The surface that this minibinder covers on ClpS, the bacterial ATP-dependent Clp protease adapter protein, is mostly helical. Methionine, phenylalanine and leucine side chains share it with histidines and a scattering of charged groups. Every structure and binding effect described here is a computational prediction, not a measurement.

The target sequence was: MPQVRQKLQKPKLYRVLLLDDDYTPMDFVVFILKNFFKKNFEEATRIMLNIHHNGIGECGTYTYEVAEMKIVQVMECARQNEHPLQCVIEAK

The starting binder, 91 residues long, was: DKVFSSSESREIKKLMKKFIRALRKFLLVILRNDNGEYSANSSNSEEMREFKRAYKEFWRKAKENGSEFTEEFIERIFDRVIKEVRKAANQ

Co-folded model of the target and the binder:
């Protein structure tokens, strides 16, 4: 296996993605991007608009454990605000 | 491959101007309300609905009539309006 052959190989990275829906307010998505993904206003707004346009958008790239934590944090925040926003990961 | 007629081209450009106006209004509200906190009673919901409606009308018509409005073109519009709104808010 390639991992066995490479003692110092960089860890596998995962994309954290947000899915568009008809109910989650777009300013909530901007808030999520700023607070959990460290985006400034321009970055967060651009990602939010691209999610709306494309149906899905990338929020950042992390190791598996960090990506999982981001999903939990985002999903808990969305649930607390009664939004159906979905957050998923994808191997890079 | 669909080709726009002159009247279809004018209609799509009219819808694009409407969508850009609505986008500008919506982004101004988001930026001016950008205080680090989220409220479930967001006051910008009417601007959001207007933008979504105008964008949906524009994109539906653009898709029906072909390739002039690529994904890259739309992303450039988004970027331009975001920059314009930031400048206006700093005045």
């Amino acid at each position: 296996m390639p991992q066995v052959r490479q003692k110092l190989q960089k860890p596998k990275l995962y994309r954290v993605l947000l899915l568009d829906d008809d109910y989650t307010p777009m300013d909530f998505v901007v808030f999520i991007l700023k607070n959990f993904f460290k985006k400034n206003f321009e970055e967060a707004t651009r990602i939010m608009l691209n999610i709306h346009h494309n149906g899905i958008g990338e929020c950042g790239t992390y190791t598996y454990e960090v990506a999982e934590m981001k999903i939990v944090q985002v999903m808990e925040c969305a649930r607390q605000n009664e939004h159906p926003l979905q957050c998923v990961i994808e191997a890079k | 491959d669909k080709v726009f007629s002159s009247s279809e081209s004018r209609e799509i450009k009219k819808l694009m101007k409407k969508f850009i106006r609505a986008l500008r209004k919506f982004l101004l509200v988001i930026l001016r309300n950008d205080n680090g906190e989220y409220s479930a009673n967001s006051s910008n919901s009417e601007e959001m609905r207007e933008f979504k409606r105008a964008y949906k009308e524009f994109w539906r018509k653009a898709k029906e009539n072909g390739s002039e409005f690529t994904e890259e073109f739309i992303e450039r519009i988004f970027d331009r309006v975001i920059k314009e709104v930031r400048k206006a808010a700093n005045q």

The binder met ClpS with three helices and the loop between the first two. A script chose the substitutions, and each design was compared with its parent, the best binder up to that point.

The first design carried Met48Phe in helix 2, where the methionine lay against the target's Pro25 and Met26. The variant was predicted to bind less strongly than the parent. It could not be placed reliably on ClpS, so there were no new contacts to explain the loss, and the methionine stayed.

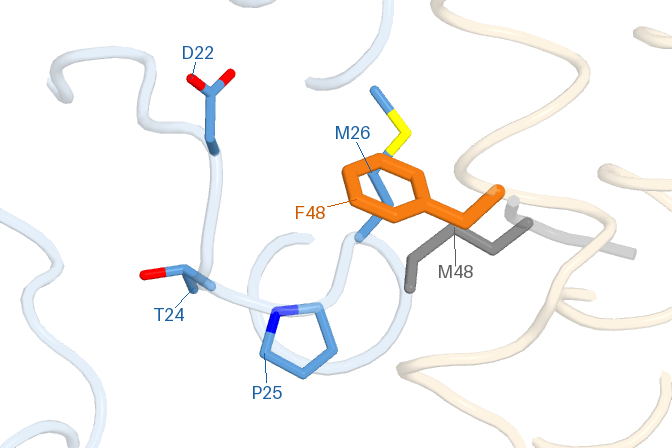
Met48Phe is shown near the target's Pro25 and Met26, with the old side chain gray, the new one orange and target residues blue. Throughout, dashed lines are the polar contacts of just the one model drawn; the discussion ignores those that don't recur across predictions.

Asn44Phe changed a loop residue that hydrogen-bonded to the target's Asp27. It left the binder's modelled hold as it was. The phenylalanine found no lasting partner, and binder Tyr38 also lost touch with Asp27, which suggests that neither contact mattered much. The parent was kept.

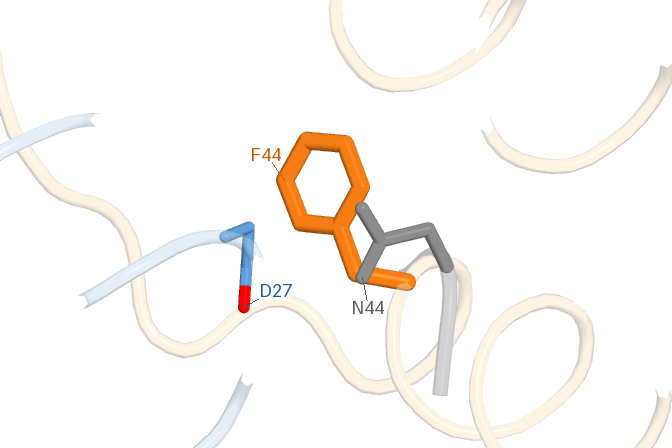
Asn44Phe is shown beside the target's Asp27.

Met48Trp returned to the methionine that touched the target's Pro25 and Met26. ClpS was predicted to be engaged as well as by the parent, which remained in place. The tryptophan reached Met26, His52 and the target's own Met48, while binder Lys52 came away from Met26. The new contacts may have offset the lost ones, and bulk alone cannot explain why the smaller phenylalanine had fared worse.

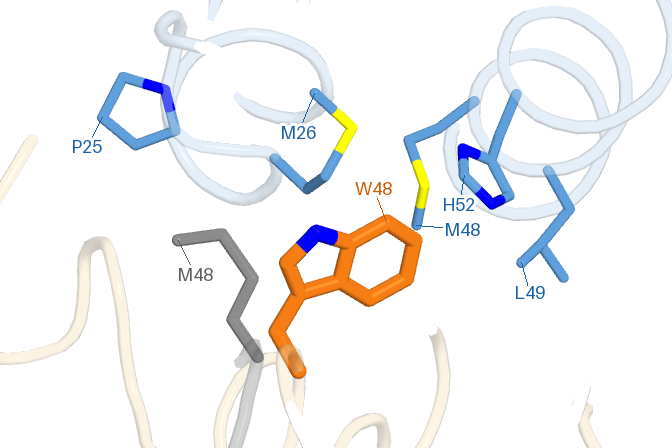
Met48Trp is shown among the target's Pro25, Met26, Met48, Leu49 and His52.

In helix 1, Leu31Tyr replaced a leucine that rested on the target's Phe41. This binder outperformed the parent in the prediction and became the new parent. The tyrosine still met Phe41, although binder Tyr38 and Ser42 lost their contacts with the target's Asp27. A broad aromatic ring probably fits against Phe41 better than a branched aliphatic chain does.

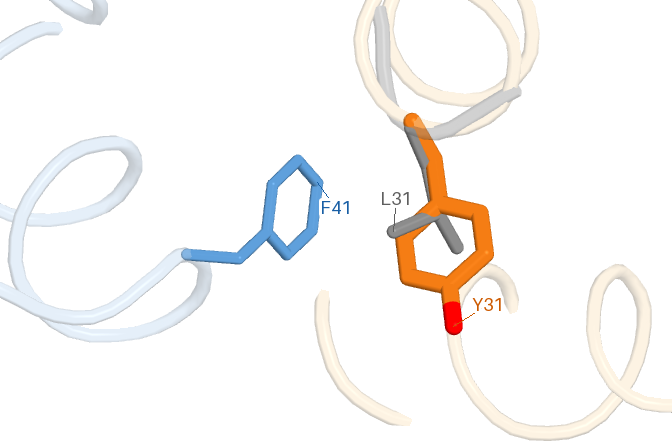
Leu31Tyr is shown with the target's Phe41.

Phe78Gln altered a helix 3 residue that leaned on the target's Leu49. It made computed binding far worse and was dropped. The glutamine still reached Leu49, but binder Ile82 lost both that residue and the target's Arg46. A polar amide is likely a poor substitute for a ring within this hydrophobic cluster.

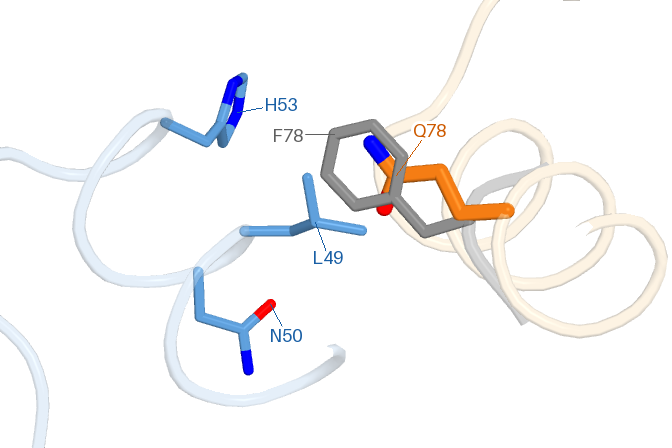
Phe78Gln is shown near the target's Leu49, Asn50 and His53.

Asp34Gln removed the charge from a loop residue that formed a salt bridge with the target's Lys34. The variant was expected to bind about as strongly as the parent and was not carried forward. The glutamine hydrogen-bonded to Lys34, including through the backbone, and touched the target's Phe41, apparently a fair trade for the salt bridge.

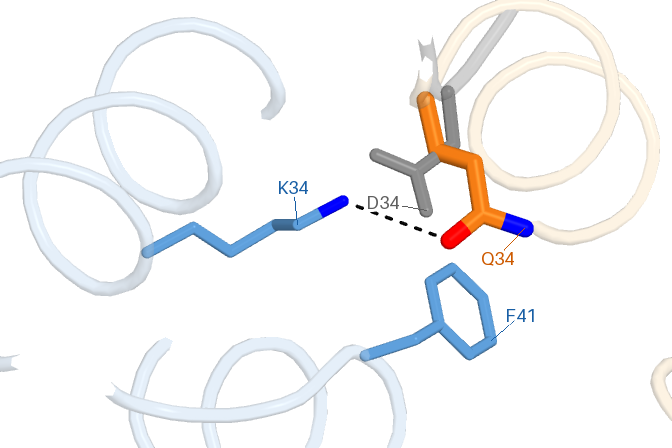
Asp34Gln is shown with the target's Lys34 and Phe41.

Tyr31Ala/Ile82Lys changed both the tyrosine on the target's Phe41 and a helix 3 isoleucine nestled among the target's Glu42, Thr45, Arg46 and Leu49. The pair left the predicted hold far looser, with no dependable bound arrangement, and was discarded. Losing the ring could have contributed, as could putting a positive charge near Arg46, but this design cannot separate the two.

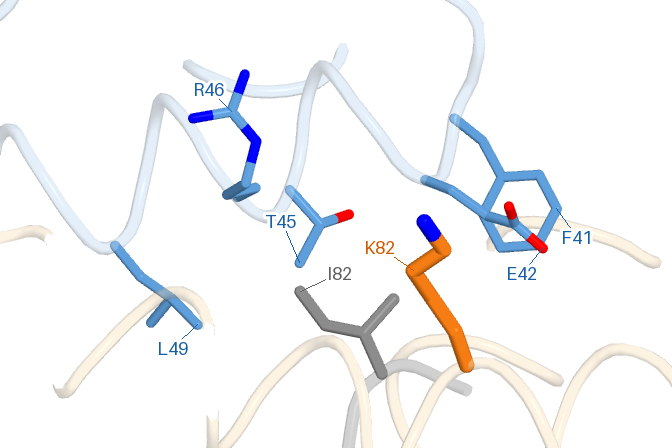
Ile82Lys is shown among the target's Phe41, Glu42, Thr45, Arg46 and Leu49.

Glu71Asn shortened a helix 3 residue that hydrogen-bonded to the target's Asn54. In the model, ClpS was engaged about as well as before, so the parent stood. The asparagine bonded to the target's His53 instead, and one polar contact seems to have been worth about as much as the other.

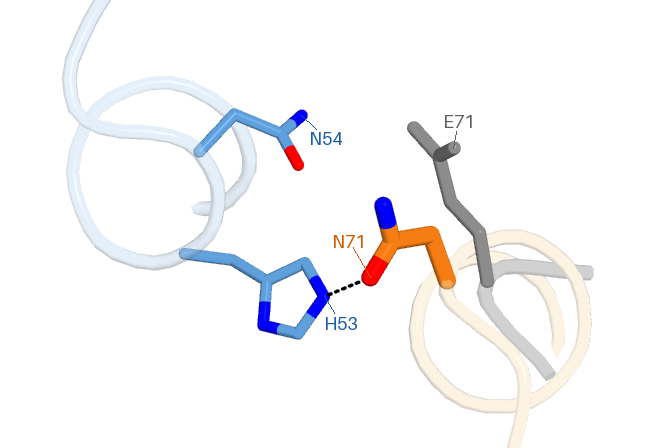
Glu71Asn is shown beside the target's His53 and Asn54.

Tyr31Gly removed the side chain that lay on the target's Phe41. The binder was predicted to underperform the parent, and the tyrosine was retained. Glycine only grazed Phe41, and binder Ile30 lost the target's Val30, though binder Tyr38 regained the target's Asp27. The order of tyrosine, then leucine, then glycine suggests that covering Phe41 matters, and glycine may also have destabilized the helix.

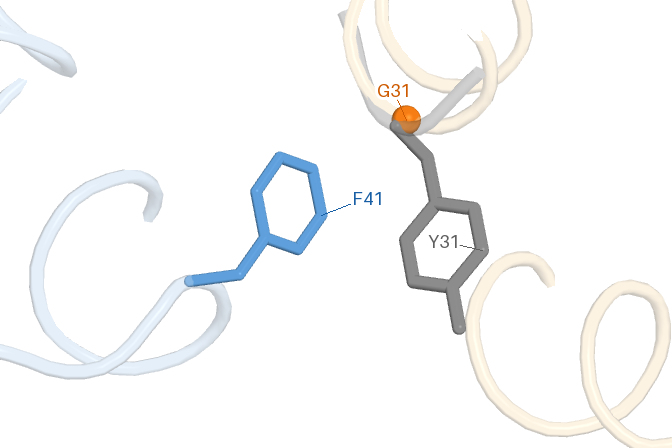
Tyr31Gly is shown with the target's Phe41.

In helix 2, Trp59Asn replaced a tryptophan that sat against the target's His53. It made modelled binding worse and was set aside. The asparagine kept no consistent contact, probably because it was too short to reach the histidine. Elsewhere, binder Ile30 lost the target's Val30, and binder Asp34 shifted its packing from the target's Lys34 to Phe41.

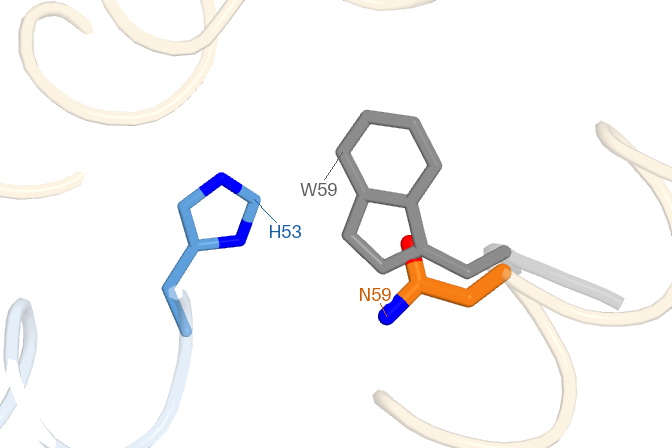
Trp59Asn is shown near the target's His53.

Leu23Val/Tyr38Leu changed a helix 1 leucine touching the target's Leu49 and a loop tyrosine that met the target's Phe28, Phe31 and Asn81 while hydrogen-bonding to His83. The variant was predicted to bind far less strongly than the parent and went no further. It had no reliable position on ClpS. Valine has less reach than leucine, and leucine lacks tyrosine's ring and hydroxyl, so either substitution or both could be responsible.

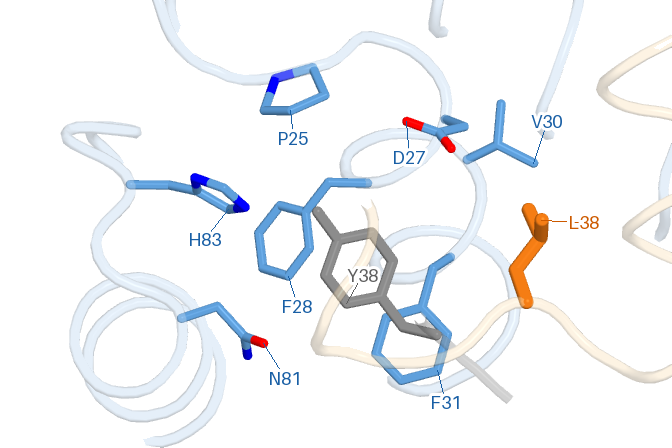
Tyr38Leu is shown near the target's Phe28, Phe31, Asn81 and His83, with the variant laid onto the parent's pose.

Phe26Gly/Asp34Ser replaced a helix 1 ring on the target's Met26 and the aspartate paired with the target's Lys34. Together they left the computed hold far looser, and neither was kept. No trustworthy complex emerged. The earlier glutamine had suggested that the salt bridge was replaceable, but serine might not compensate in the same way, so the loss cannot be assigned to glycine alone.

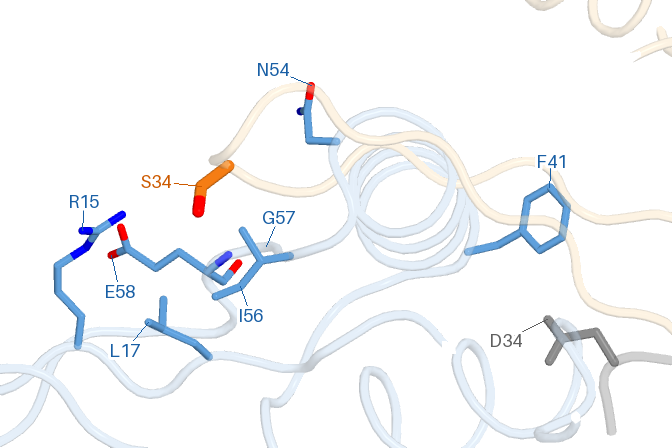
Asp34Ser is shown with target residues including Phe41 and Asn54, with the variant laid onto the parent's pose.

Ile30Leu/Trp59Phe changed a helix 1 isoleucine touching the target's Asp27, Val30 and Phe41, along with the tryptophan on the target's His53. ClpS was predicted to be engaged better, and this design became the parent. Leu30 kept Asp27 and Phe41, and Phe59 kept His53. Binder Phe26, Asp34 and Phe78 gained contacts with the target's Met48, Phe41 and His53, respectively. The surfaces may have settled together more closely, though neither substitution can be credited alone.

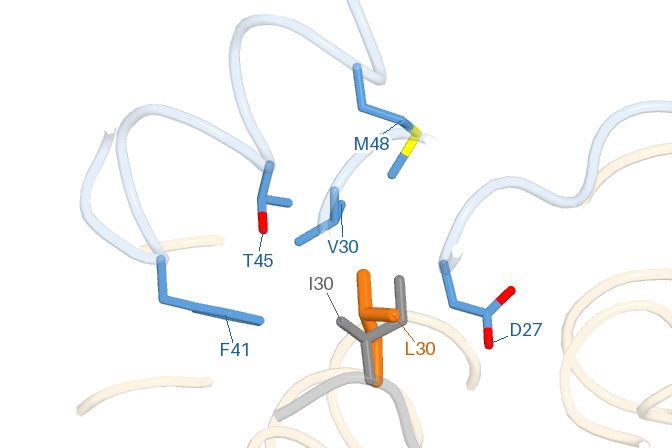
Ile30Leu is shown among the target's Asp27, Val30, Phe41, Thr45 and Met48.

Phe78Gln came up again in this parent, where the ring touched both Leu49 and His53 of the target. The binder fell far short of the parent in the prediction, and phenylalanine stayed. Glutamine retained only Leu49, and binder Ile82 again lost the target's Arg46 and Leu49. The repeat supports the idea that this ring helps seat its neighbor too.

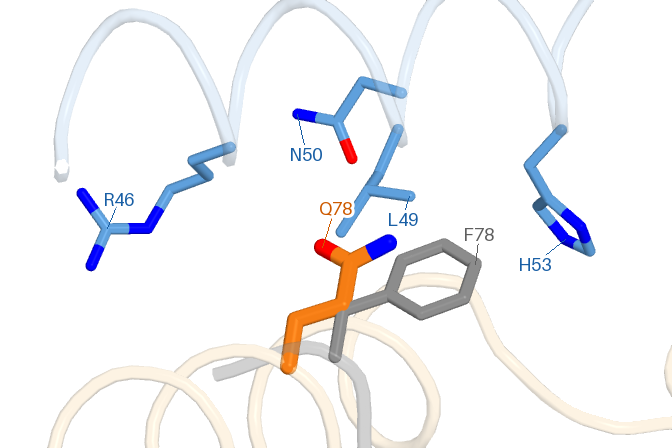
Phe78Gln is shown near the target's Arg46, Leu49, Asn50 and His53.

Ile74Leu exchanged a helix 3 residue on the target's His53 for its isomer. It made predicted binding worse and was not adopted. Leucine still touched His53, but binder Phe78 lost that histidine and binder Ile82 lost the target's Leu49. Moving a single branch point may have been enough to disturb packing along the helix.

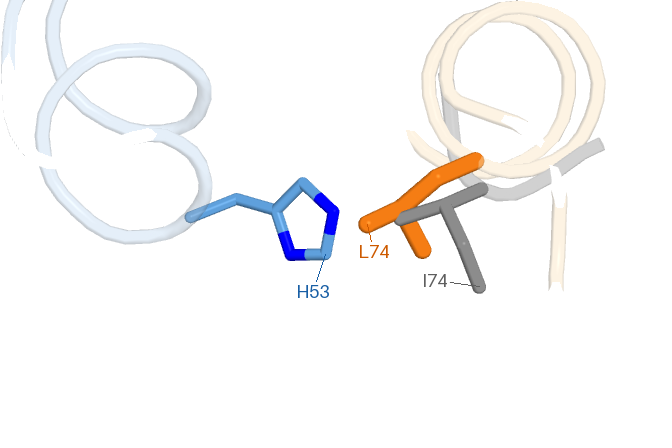
Ile74Leu is shown beside the target's His53.

Phe26Leu/Phe59Tyr changed two rings, the first lying on the target's Met26 and Met48 and the second on its His53. The variant was computed to bind less strongly, so the parent remained. Leucine only brushed Met26, whereas tyrosine kept His53. Binder Leu27 lost the target's Thr45, and binder Glu71 traded its hydrogen bond with the target's Asn54 for contact with His53. Poorer coverage of the methionines is a plausible cause, but the added hydroxyl was not tested separately.

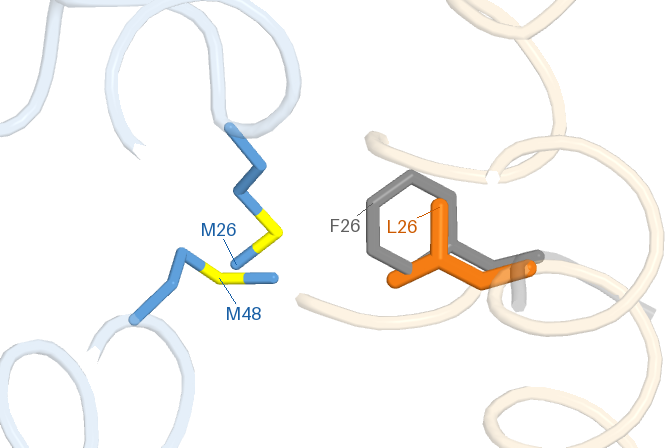
Phe26Leu is shown with the target's Met26 and Met48.

Arg86Ile replaced a helix 3 arginine that formed a salt bridge with the target's Glu42. It left the modelled hold tighter, and the design became the parent. The isoleucine lay against both Glu42 and the adjacent Phe41. Salt bridges exposed to water often contribute little, so extra nonpolar contact around Phe41 may have been worth more.

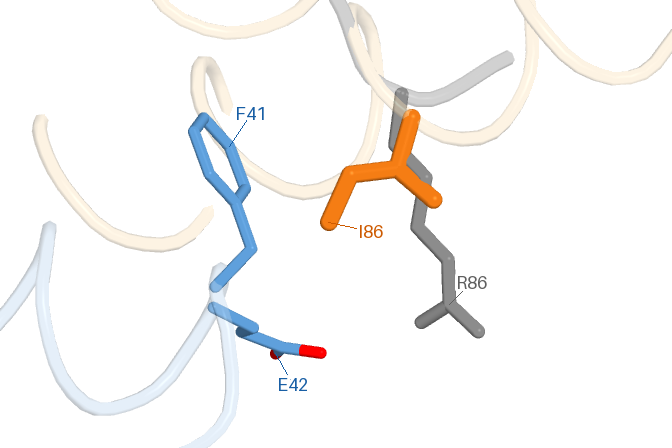
Arg86Ile is shown beside the target's Phe41 and Glu42.

Asn44Phe was then made in this parent, whose loop asparagine had no stable contact with ClpS. The target was predicted to be engaged about as well as before, and the substitution was left out. This time the ring reached the target's Asp27, and binder Glu75 gained a hydrogen bond to the target's Asn54, but these contacts brought no evident benefit.

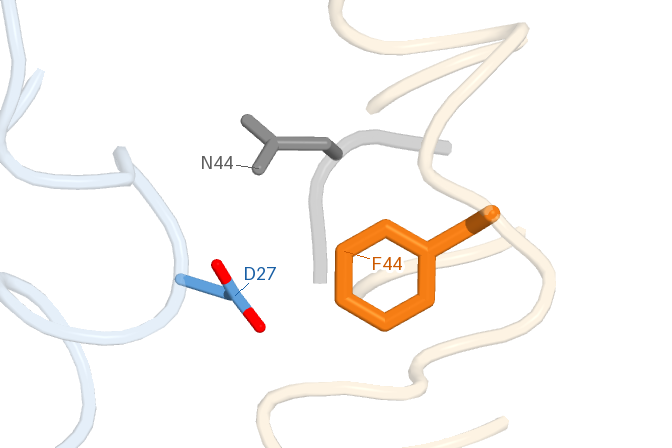
Asn44Phe is shown near the target's Asp27, with the parent laid onto the variant's pose.

The best design overall carried Ile30Leu/Leu31Tyr/Trp59Phe/Arg86Ile. It was predicted to bind far better than the starting binder, and its interface was modelled with confidence.

Its sequence was: DKVFSSSESREIKKLMKKFIRALRKFLLVLYRNDNGEYSANSSNSEEMREFKRAYKEFFRKAKENGSEFTEEFIERIFDRVIKEVIKAANQ

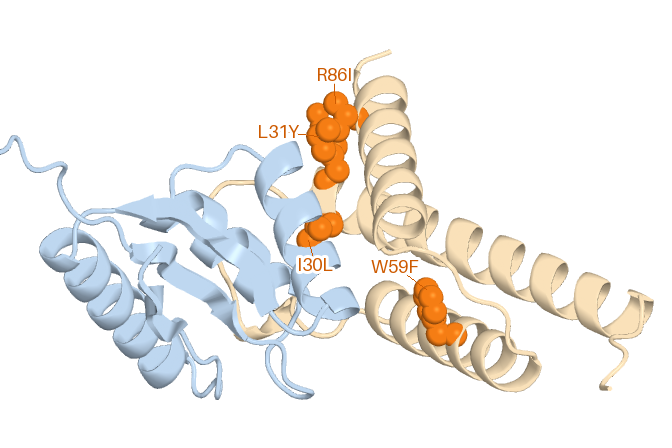
The whole final complex is shown with ClpS pale blue, the binder pale orange and the side chains that differ from the start as orange spheres.

The predictions favor a binder that surrounds the target's Phe41 with aromatic and aliphatic side chains: tyrosine at binder position 31, isoleucine at 86 and leucine at 30, the last tested only alongside Phe59. At the target's Leu49 and His53, they favor phenylalanine at binder position 78, isoleucine over leucine at 74 and an aromatic ring at 59. Binder Leu23, Phe26, Tyr38 and Ile82 also look worth keeping, although each was changed only as part of a pair.

There is more freedom at binder positions 34, 44 and 71, where single substitutions made little predicted difference, and position 48 accepts methionine or tryptophan better than phenylalanine. The main thing to avoid is replacing an interface ring with a small or nonaromatic polar residue, above all at position 78. On this face of ClpS, the predictions reward well-fitted packing more than the salt bridges and hydrogen bonds that were tested individually.